# Designing a minibinder against N-(5'-phosphoribosyl)anthranilate isomerase

The target is a bacterial N-(5'-phosphoribosyl)anthranilate isomerase.

Target sequence: MSRSSRSTWPRTSTPCGASPGSRSRGCRRWPGPGVGCRPRAWSAVSSDRSGSIPAAQRADGLPQLKICCIASPEEAALAVRHGATALGVVSAMPSGPGVVSPATISAVLGAVPPGIDTFLLTSRQSATGLVAHHREHPATTLQLVDHVPVHDLVALRAARQGVTLVQVIHVTGPEALDAARAVAPFVDALLLDSGNPAAAVRELGGTGRAHDWAISARIREAVDLPVWLAGGLHAGNVARAVEVVRPHGVDVCSGVRTEGRLDPGKLAAFASALGRGGGSAAAATSR

Starting binder: MDAIVEALRTLVEALRRNPNMSARSLRKFIRVVEALRRRADPDDRELRRELQDAYDQLQSRLRR

Here is the predicted structure of the unmutated complex.
């Protein structure tokens, strides 16, 4: 079952932003001939007219919940029981926690119920490598942890038309906004790694974290794609992070683990902080 | 080689090899062409013509 917004299909004659006085600079940049691009219809057709609306506002009023670093079918099942809507599995890469063997990737993907998104995390940077990798492990989503050149993104999309492409953006400063804007047209979503080591040190004074997510909030406002928020999330901070950034979903790894293993108590607490859990449908209606 | 030219070449080849793309894929490629057009040198008349041709082809397929 796809969550895509196919209902935006029947686009009418009312182009987004088509009023004569409000042309985008992009349209103005086409010189001369009838710039047959009448149109602001270009933007409206992408079905992301409401794409900047936080995902929490779309289905059940709740952010999507991604549990990353799934290391076994048993962890996948546990995460789903606690309200995960997406699961991450990490393929071979030079560094980073949670890398599992190809056999484990296959076992995890085979165990995930329909309706749960599967994110295959990869550091591969070429279309050829990414296509081969997805063919071997046909997850719903490729999570691109490193830069991929634009021509490779275009080739990948052509060769694997059914896969969702999510680009990781490391939010280390204001330049992340430019990086997000540059890649956004070529992928289906962004995942913001917005960890906050300096704020963790400063929490001795009980200071809020709004400043720490300010750049991530700006990115979410600036792009017309779903935005996933990651980096240092746990039950104690995720509600505030969602309030500040208003993301499509949140992604967590260590914040729901104890000694590297998924912790059912931490999972329950994290899901509860988002308004999810075994009875999440009832909880959502109370908002 | 200019990254825009390389990306457009890749897209045109993909269109040629895939005559039966889904409407969803066509819409994603329209978004790509729009982005390449915004980045393209406004004085490169040949590139801008090629971008327009790709856009028109995508729109034509989408409307079938």
């Amino acid at each position: 079952m796809s969550r895509s917004s196919r209902s935006t299909w029947p686009r009418t004659s009312t182009p987004c932003g088509a009023s004569p006085g409000s042309r985008s600079r992009g349209c103005r940049r086409w010189p001369g001939p009838g710039v047959g691009c009448r149109p602001r219809a270009w933007s409206a057709v992408s079905s992301d007219r409401s794409g900047s609306i936080p995902a929490a506002q779309r289905a059940d009023g709740l952010p999507q919940l991604k549990i990353c670093c799934i290391a076994s079918p048993e962890e996948a099942a546990l995460a789903v029981r606690h309200g995960a809507t997406a699961l991450g599995v990490v393929s071979a890469m030079p560094s980073g926690p949670g890398v599992v063997s190809p056999a484990t990737i296959s076992a995890v993907l085979g165990a995930v119920p329909p309706g749960i998104d599967t994110f295959l995390l990869t550091s591969r940077q070429s279309a050829t490598g990414l296509v081969a990798h997805h063919r071997e492990h046909p997850a719903t989503t490729l999570q691109l942890v490193d830069h991929v050149p634009v021509h490779d993104l275009v080739a990948l999309r052509a060769a694997r038309q059914g896969v969702t492409l999510v680009q990781v953006i490391h939010v280390t400063g204001p330049e992340a906004l430019d990086a997000a804007r540059a890649v956004a047209p070529f992928v289906d979503a962004l995942l913001l790694d917005s960890g906050n080591p300096a704020a963790a040190v400063r929490e001795l004074g009980g200071t809020g974290r709004a400043h720490d997510w300010a750049i991530s909030a700006r990115i979410r406002e600036a792009v017309d794609l779903p935005v996933w928020l990651a980096g240092g999330l746990h039950a104690g901070n995720v509600a505030r992070a969602v309030e500040v950034v208003r993301p499509h979903g949140v992604d967590v790894c260590s914040g729901v683990r104890t000694e590297g293993r998924l912790d059912p108590g931490k999972l329950a607490a994290f899901a509860s902080a988002l308004g999810r859990g075994g009875g999440s449908a009832a909880a959502a209606t109370s908002r | 080689m200019d990254a825009i030219v390389e990306a457009l070449r890749t897209l045109v080849e993909a269109l040629r090899r895939n005559p039966n793309m889904s409407a969803r894929s066509l819409r994603k490629f329209i978004r790509v062409v729009e982005a390449l057009r915004r980045r393209a040198d406004p004085d490169d008349r040949e590139l801008r013509r090629e971008l327009q041709d790709a856009y028109d082809q995508l729109q034509s397929r989408l409307r079938r």

All structures and binding effects described here are computed predictions rather than measurements.

Mutant 1. S25Y and V32L alter the binder's second helix, where Ser25 hydrogen-bonds to target Gln161 and Val32 rests on target Phe186. Predicted binding is much weaker. Leu32 adds contacts with target Val154 and Arg157, and Tyr25 bonds to the Gln161 backbone, but the binder shifts and its Arg31 loses a backbone hydrogen bond. The larger side chains may fit only by displacing the helix.

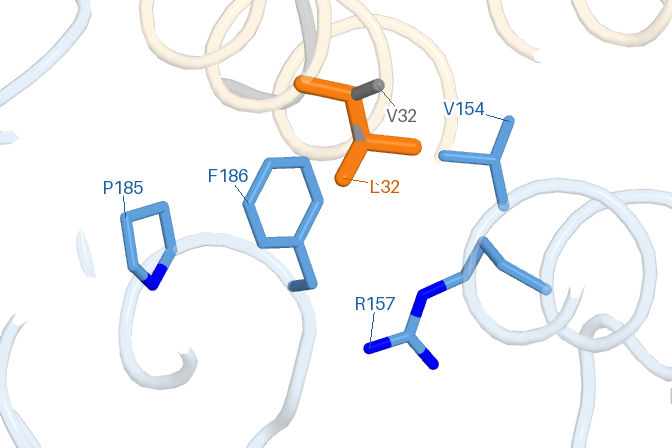
V32L beside target Val154, Arg157 and Phe186, with the old side chain gray, the new one orange and target residues blue. Here and below, any dashes link polar atoms that lie close in one sampled model; the text goes by what most predictions agree on, which may be fewer bonds.

Mutant 2. E6S shortens a first-helix glutamate that hydrogen-bonds to target His151. R31A removes an arginine that forms a salt bridge with target Asp188 and bonds to the Val187 backbone. The calculation strongly disfavors the pair. Ser6 has no lasting contact and Ala31 only grazes target Trp42, so lost polar anchoring is the likely cost.

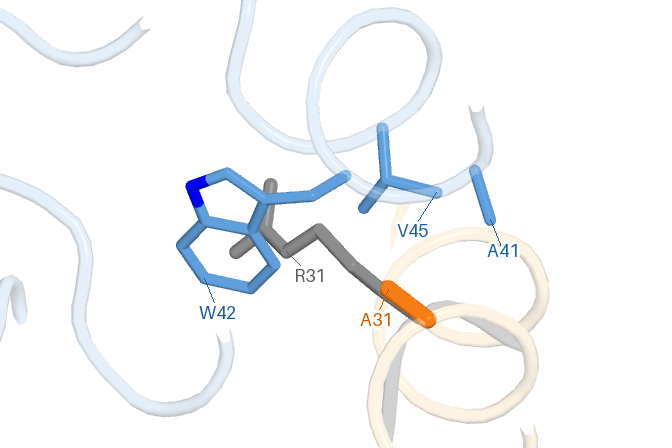
R31A with target Ala41, Trp42 and Val45.

Mutant 3. F29Y adds a hydroxyl to the ring lying against target Arg157 and Ala158, while R31Q neutralizes the partner of target Asp188. This mutant ranks far lower. Tyr29 keeps its packing and bonds to the Ala158 backbone, but Gln31 finds no steady partner. The new bond probably cannot replace the salt bridge.

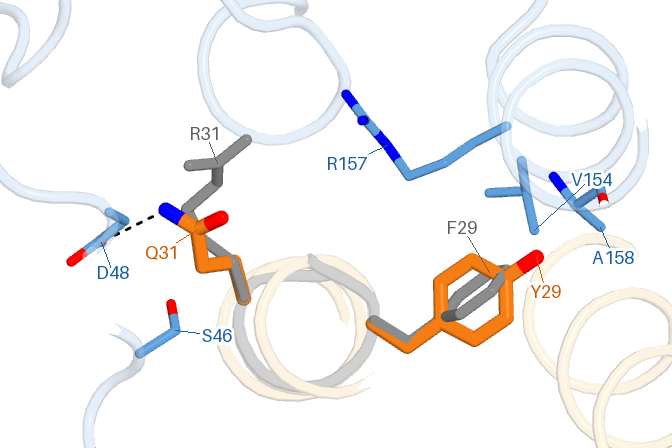
R31Q and F29Y with target Val154, Arg157 and Ala158.

Mutant 4. A7F enlarges a first-helix alanine beside target His151, and E34K reverses the charge of a second-helix residue touching target Trp42. Together they are predicted to be neutral. The binder docks differently, with Phe7 against target Val154 and Phe186 and Lys34 free. Gains and losses may cancel.

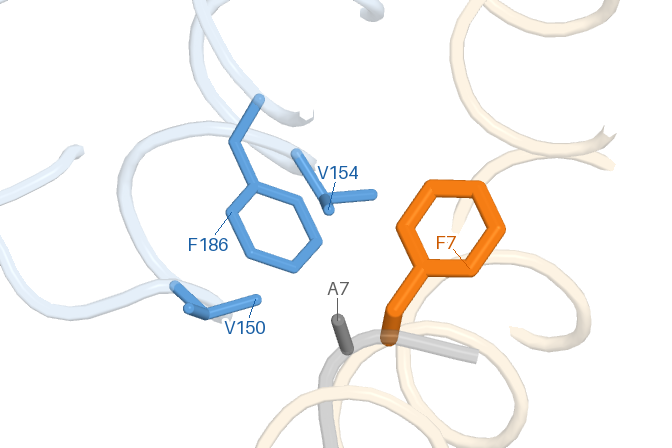
A7F with target Val150, Val154 and Phe186.

Mutant 5. R31N replaces the arginine paired with target Asp188, and Q52K changes a third-helix contact with target Trp30. Predicted affinity is lower. Asn31 merely brushes target Pro185, and Lys52 moves to target Trp9. Every Arg31 replacement so far ranks lower, suggesting that its reach and charge matter here, although each comes with another swap.

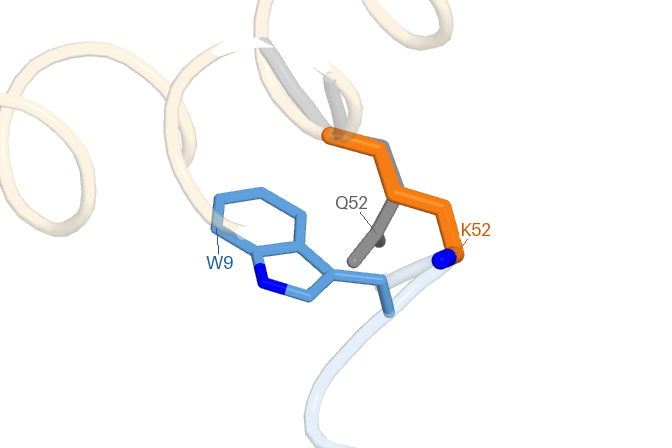
Q52K with target Trp9.

Mutant 6. T10Y replaces a first-helix threonine nestled against target Val154 and Ala155, and F29Y again alters the ring on target Arg157 and Ala158. The combination is predicted to be strongly deleterious. Tyr29 bonds to the Ala158 backbone, but Tyr10 keeps only Ala155, and binder Ser25 loses its bond to target Gln161. Two tyrosines may crowd this target helix.

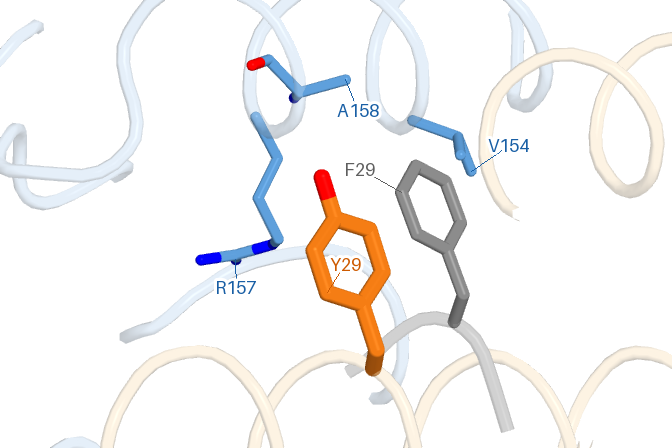
F29Y with target Val154, Arg157 and Ala158.

Mutant 7. V32I adds one carbon to the side chain on target Phe186, and D43G changes a binder loop residue with no regular target contact. Predicted binding is stronger, and this becomes the working design. Ile32 spans target Val154 and Phe186, and binder Arg39 also settles on Phe186, although Arg31 gives up its backbone bond. Isoleucine keeps valine's branching near the backbone and may suit this hydrophobic patch better than leucine. Gly43 stays off the target but could help by relaxing the loop.

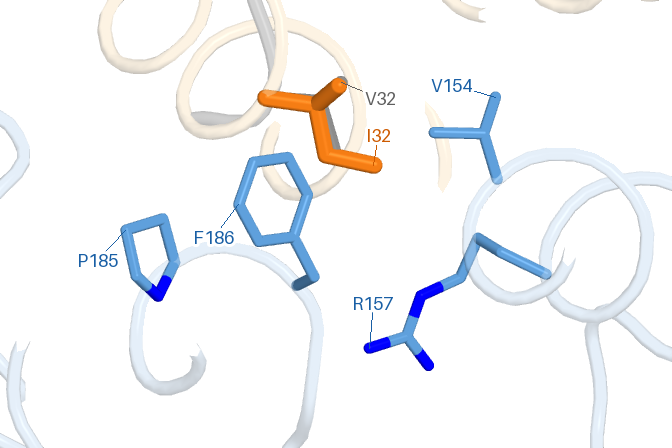
V32I with target Val154, Arg157, Pro185 and Phe186.

Mutant 8. A3E lengthens a first-helix residue with no stable contact, and R37I replaces a second-helix arginine lying on target Trp30. The calculation favors this pair, so the working design now carries A3E, V32I, R37I and D43G. Glu3 reaches target Val150 and Ile37 keeps the Trp30 contact, while binder Ala7 draws back from target His151. A compact hydrophobic group plausibly suits the indole ring, but either swap could supply the gain.

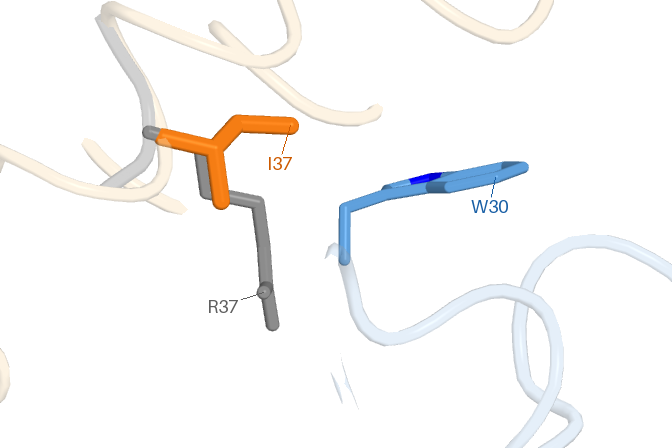
R37I with target Trp30.

Mutant 9. K28A removes a second-helix lysine that pairs with target Asp188 while lying close to the like-charged Arg157. F29W enlarges the neighboring ring on target Arg157 and Ala158. The mutant ranks lower than the working design. In a new binding orientation, Trp29 adds target Val154 and Ala28 still touches Arg157. The lost salt bridge may outweigh both the extra packing and any relief from repulsion.

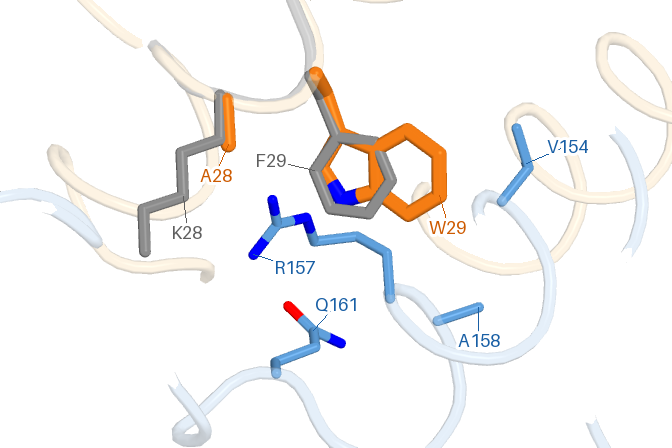
F29W and K28A with target Val154, Arg157, Ala158 and Gln161.

Mutant 10. A7H replaces an alanine that skims target Val150, His151 and Val154, and Q52W replaces a glutamine just within reach of target Arg28 and Trp30. Predicted affinity is much lower. His7 meets target His151 and Val154, and Trp52 meets target Pro39, but the binder's Glu3–Val150, Thr10–Ala155 and Ser25–Gln161 interactions with the target break. The added bulk seems to push the binder off established contacts.

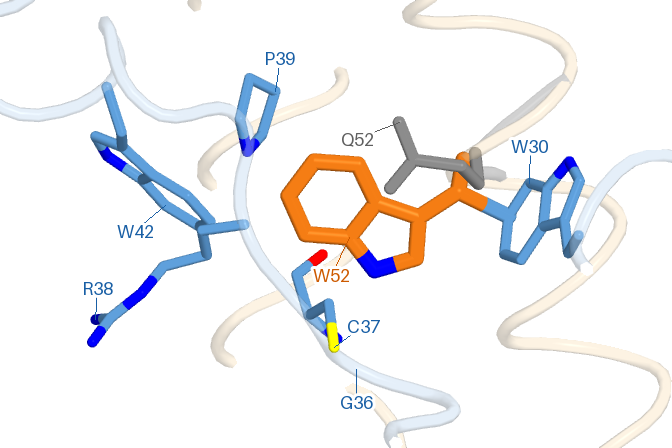
Q52W with target Trp30, Pro39 and Trp42.

Mutant 11. L11F changes a first-helix leucine in faint contact with target Val154, and S25D puts a charge on the hydrogen-bond partner of target Gln161. Predicted binding is far weaker. The binder reorients, leaving Phe11 only marginally near target Ala158 and Asp25 hardly touching Gln161. The lost bond may contribute, as may disturbed packing within the binder.

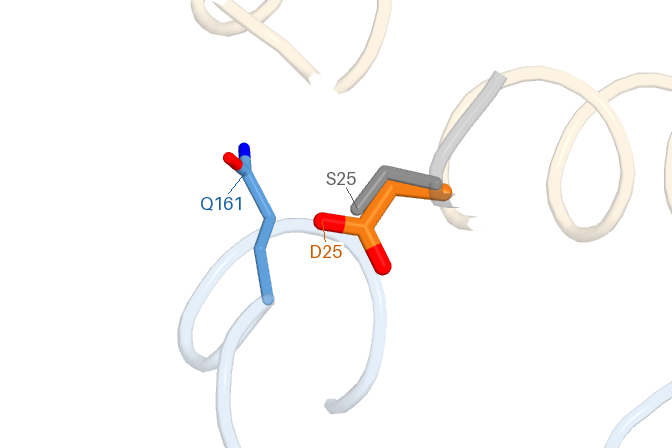
S25D with target Gln161.

Mutant 12. L36I and R38F change second-helix residues that rest on target Phe186 and Pro31, respectively. They are heavily disfavored by the calculation. Neither new side chain holds a contact. Leucine and isoleucine are the same size, so shape may matter at binder position 36, though the loss of Arg38 could equally be responsible.

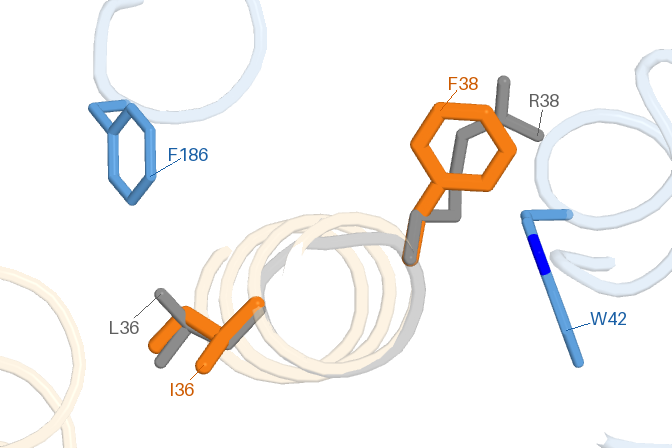
R38F and L36I with target Trp42 and Phe186.

Mutant 13. E6R reverses the charge facing target His151, and N18F changes a binder loop residue at the fringe of target Ala158 and Gln161. Predicted affinity is essentially unchanged, so neither swap is kept. Arg6 touches and hydrogen-bonds to His151, and Phe18 rests on Ala158. Since serine loses the His151 contact, length may matter more than charge at binder position 6.

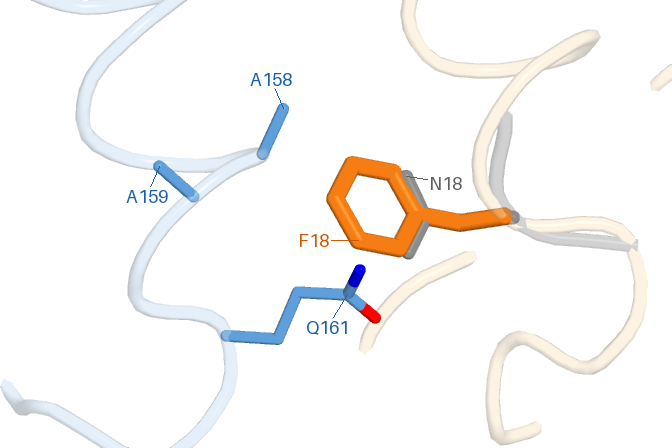
N18F with target Ala158, Ala159 and Gln161.

Mutant 14. R9T in the first helix and E50K in the third change residues with no persistent target contact. The ranking stays about level. The new side chains also remain off the target, which probably explains the tolerance but does not explain why the binder docks differently.

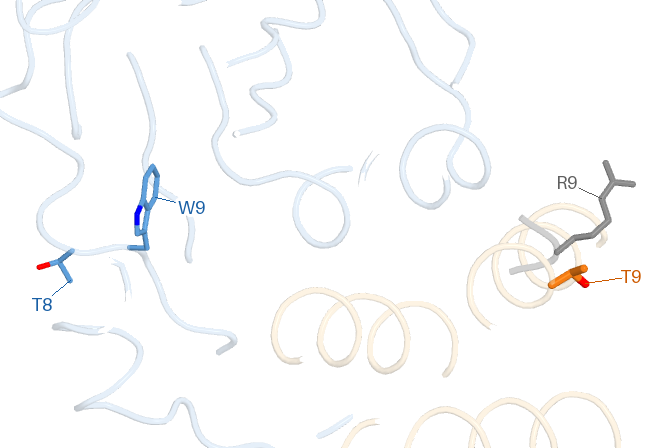
R9T with target Thr8 and Trp9.

Mutant 15. R9Y puts a ring at the unengaged binder position 9, and Y55K removes a third-helix ring from target Trp30. The calculation shows no clear preference. In a different orientation, Tyr9 meets target Trp9 while Lys55 has no partner. One aromatic contact may simply substitute for another.

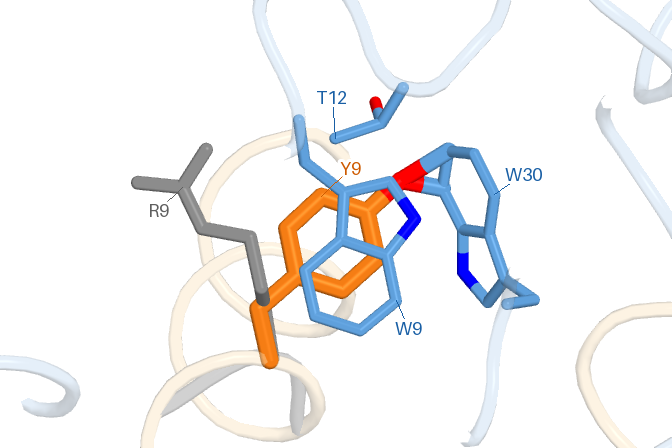
R9Y with target Trp9, Thr12 and Trp30.

Mutant 16. T10F replaces the threonine on target Val154 and Ala155. R39N shortens a second-helix arginine that touches target Ala182 and Phe186 and bonds to the Ala182 backbone. The net effect is predicted to be neutral. Phe10 keeps Ala155, Asn39 turns to target Trp42 and the Ser43 backbone, and binder Ala7 and Ala35 gain packing that may offset the losses.

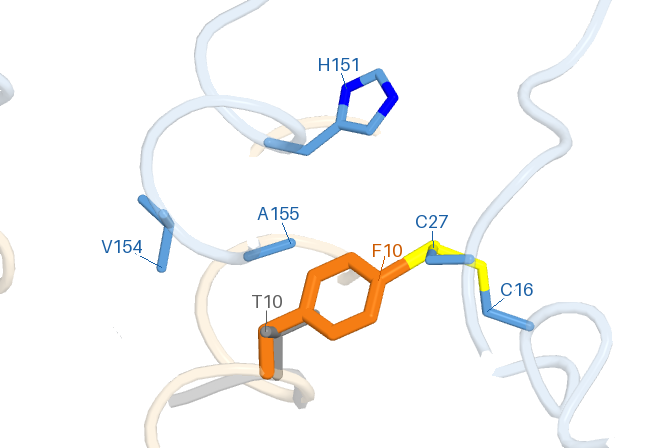
T10F with target His151, Val154 and Ala155.

The best design overall is mutant 8, which carries A3E, V32I, R37I and D43G. It ranks higher than the start, and its interface is predicted with confidence.

Final binder: MDEIVEALRTLVEALRRNPNMSARSLRKFIRIVEALIRRADPGDRELRRELQDAYDQLQSRLRR

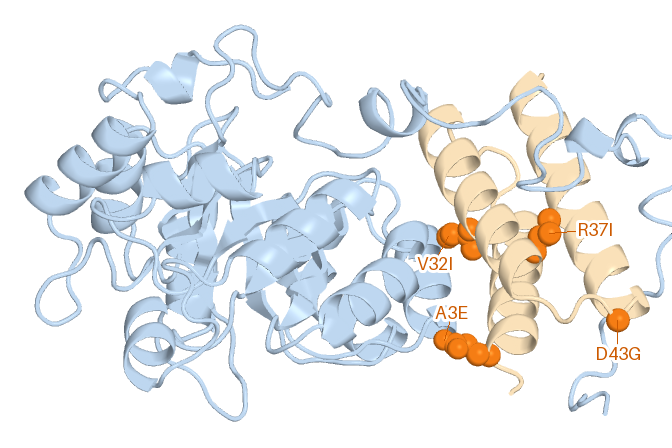
The final complex, with the target pale blue, the binder pale orange and side chains that differ from the start as orange spheres.

What does this target want? Because all swaps come in pairs, single-position preferences are inferences. The predictions favor a hydrophobic core on the binder's second helix: Phe29 on target Arg157 and Ala158, Ile32 between target Val154 and Phe186, Leu36 on Phe186, and Ile37 on target Trp30.

Around that core, they favor a small hydrogen-bonding residue at binder position 25 for target Gln161 and a positive charge at 28 for target Asp188. Arg31 appears worth keeping, though it is not among the final design's main contacts. On the first helix, long polar side chains at 3 and 6 reach target Val150 and His151, and Thr10 covers Val154 and Ala155. Binder positions 9 and 50 look tolerant.

The predictions disfavor mutants that strip away the salt bridges to target Asp188, replace binder Ser25, enlarge Phe29 or Gln52, or change Leu36 and Arg38 together. Extra bulk often makes a new contact without improving predicted binding, apparently because it costs contacts elsewhere.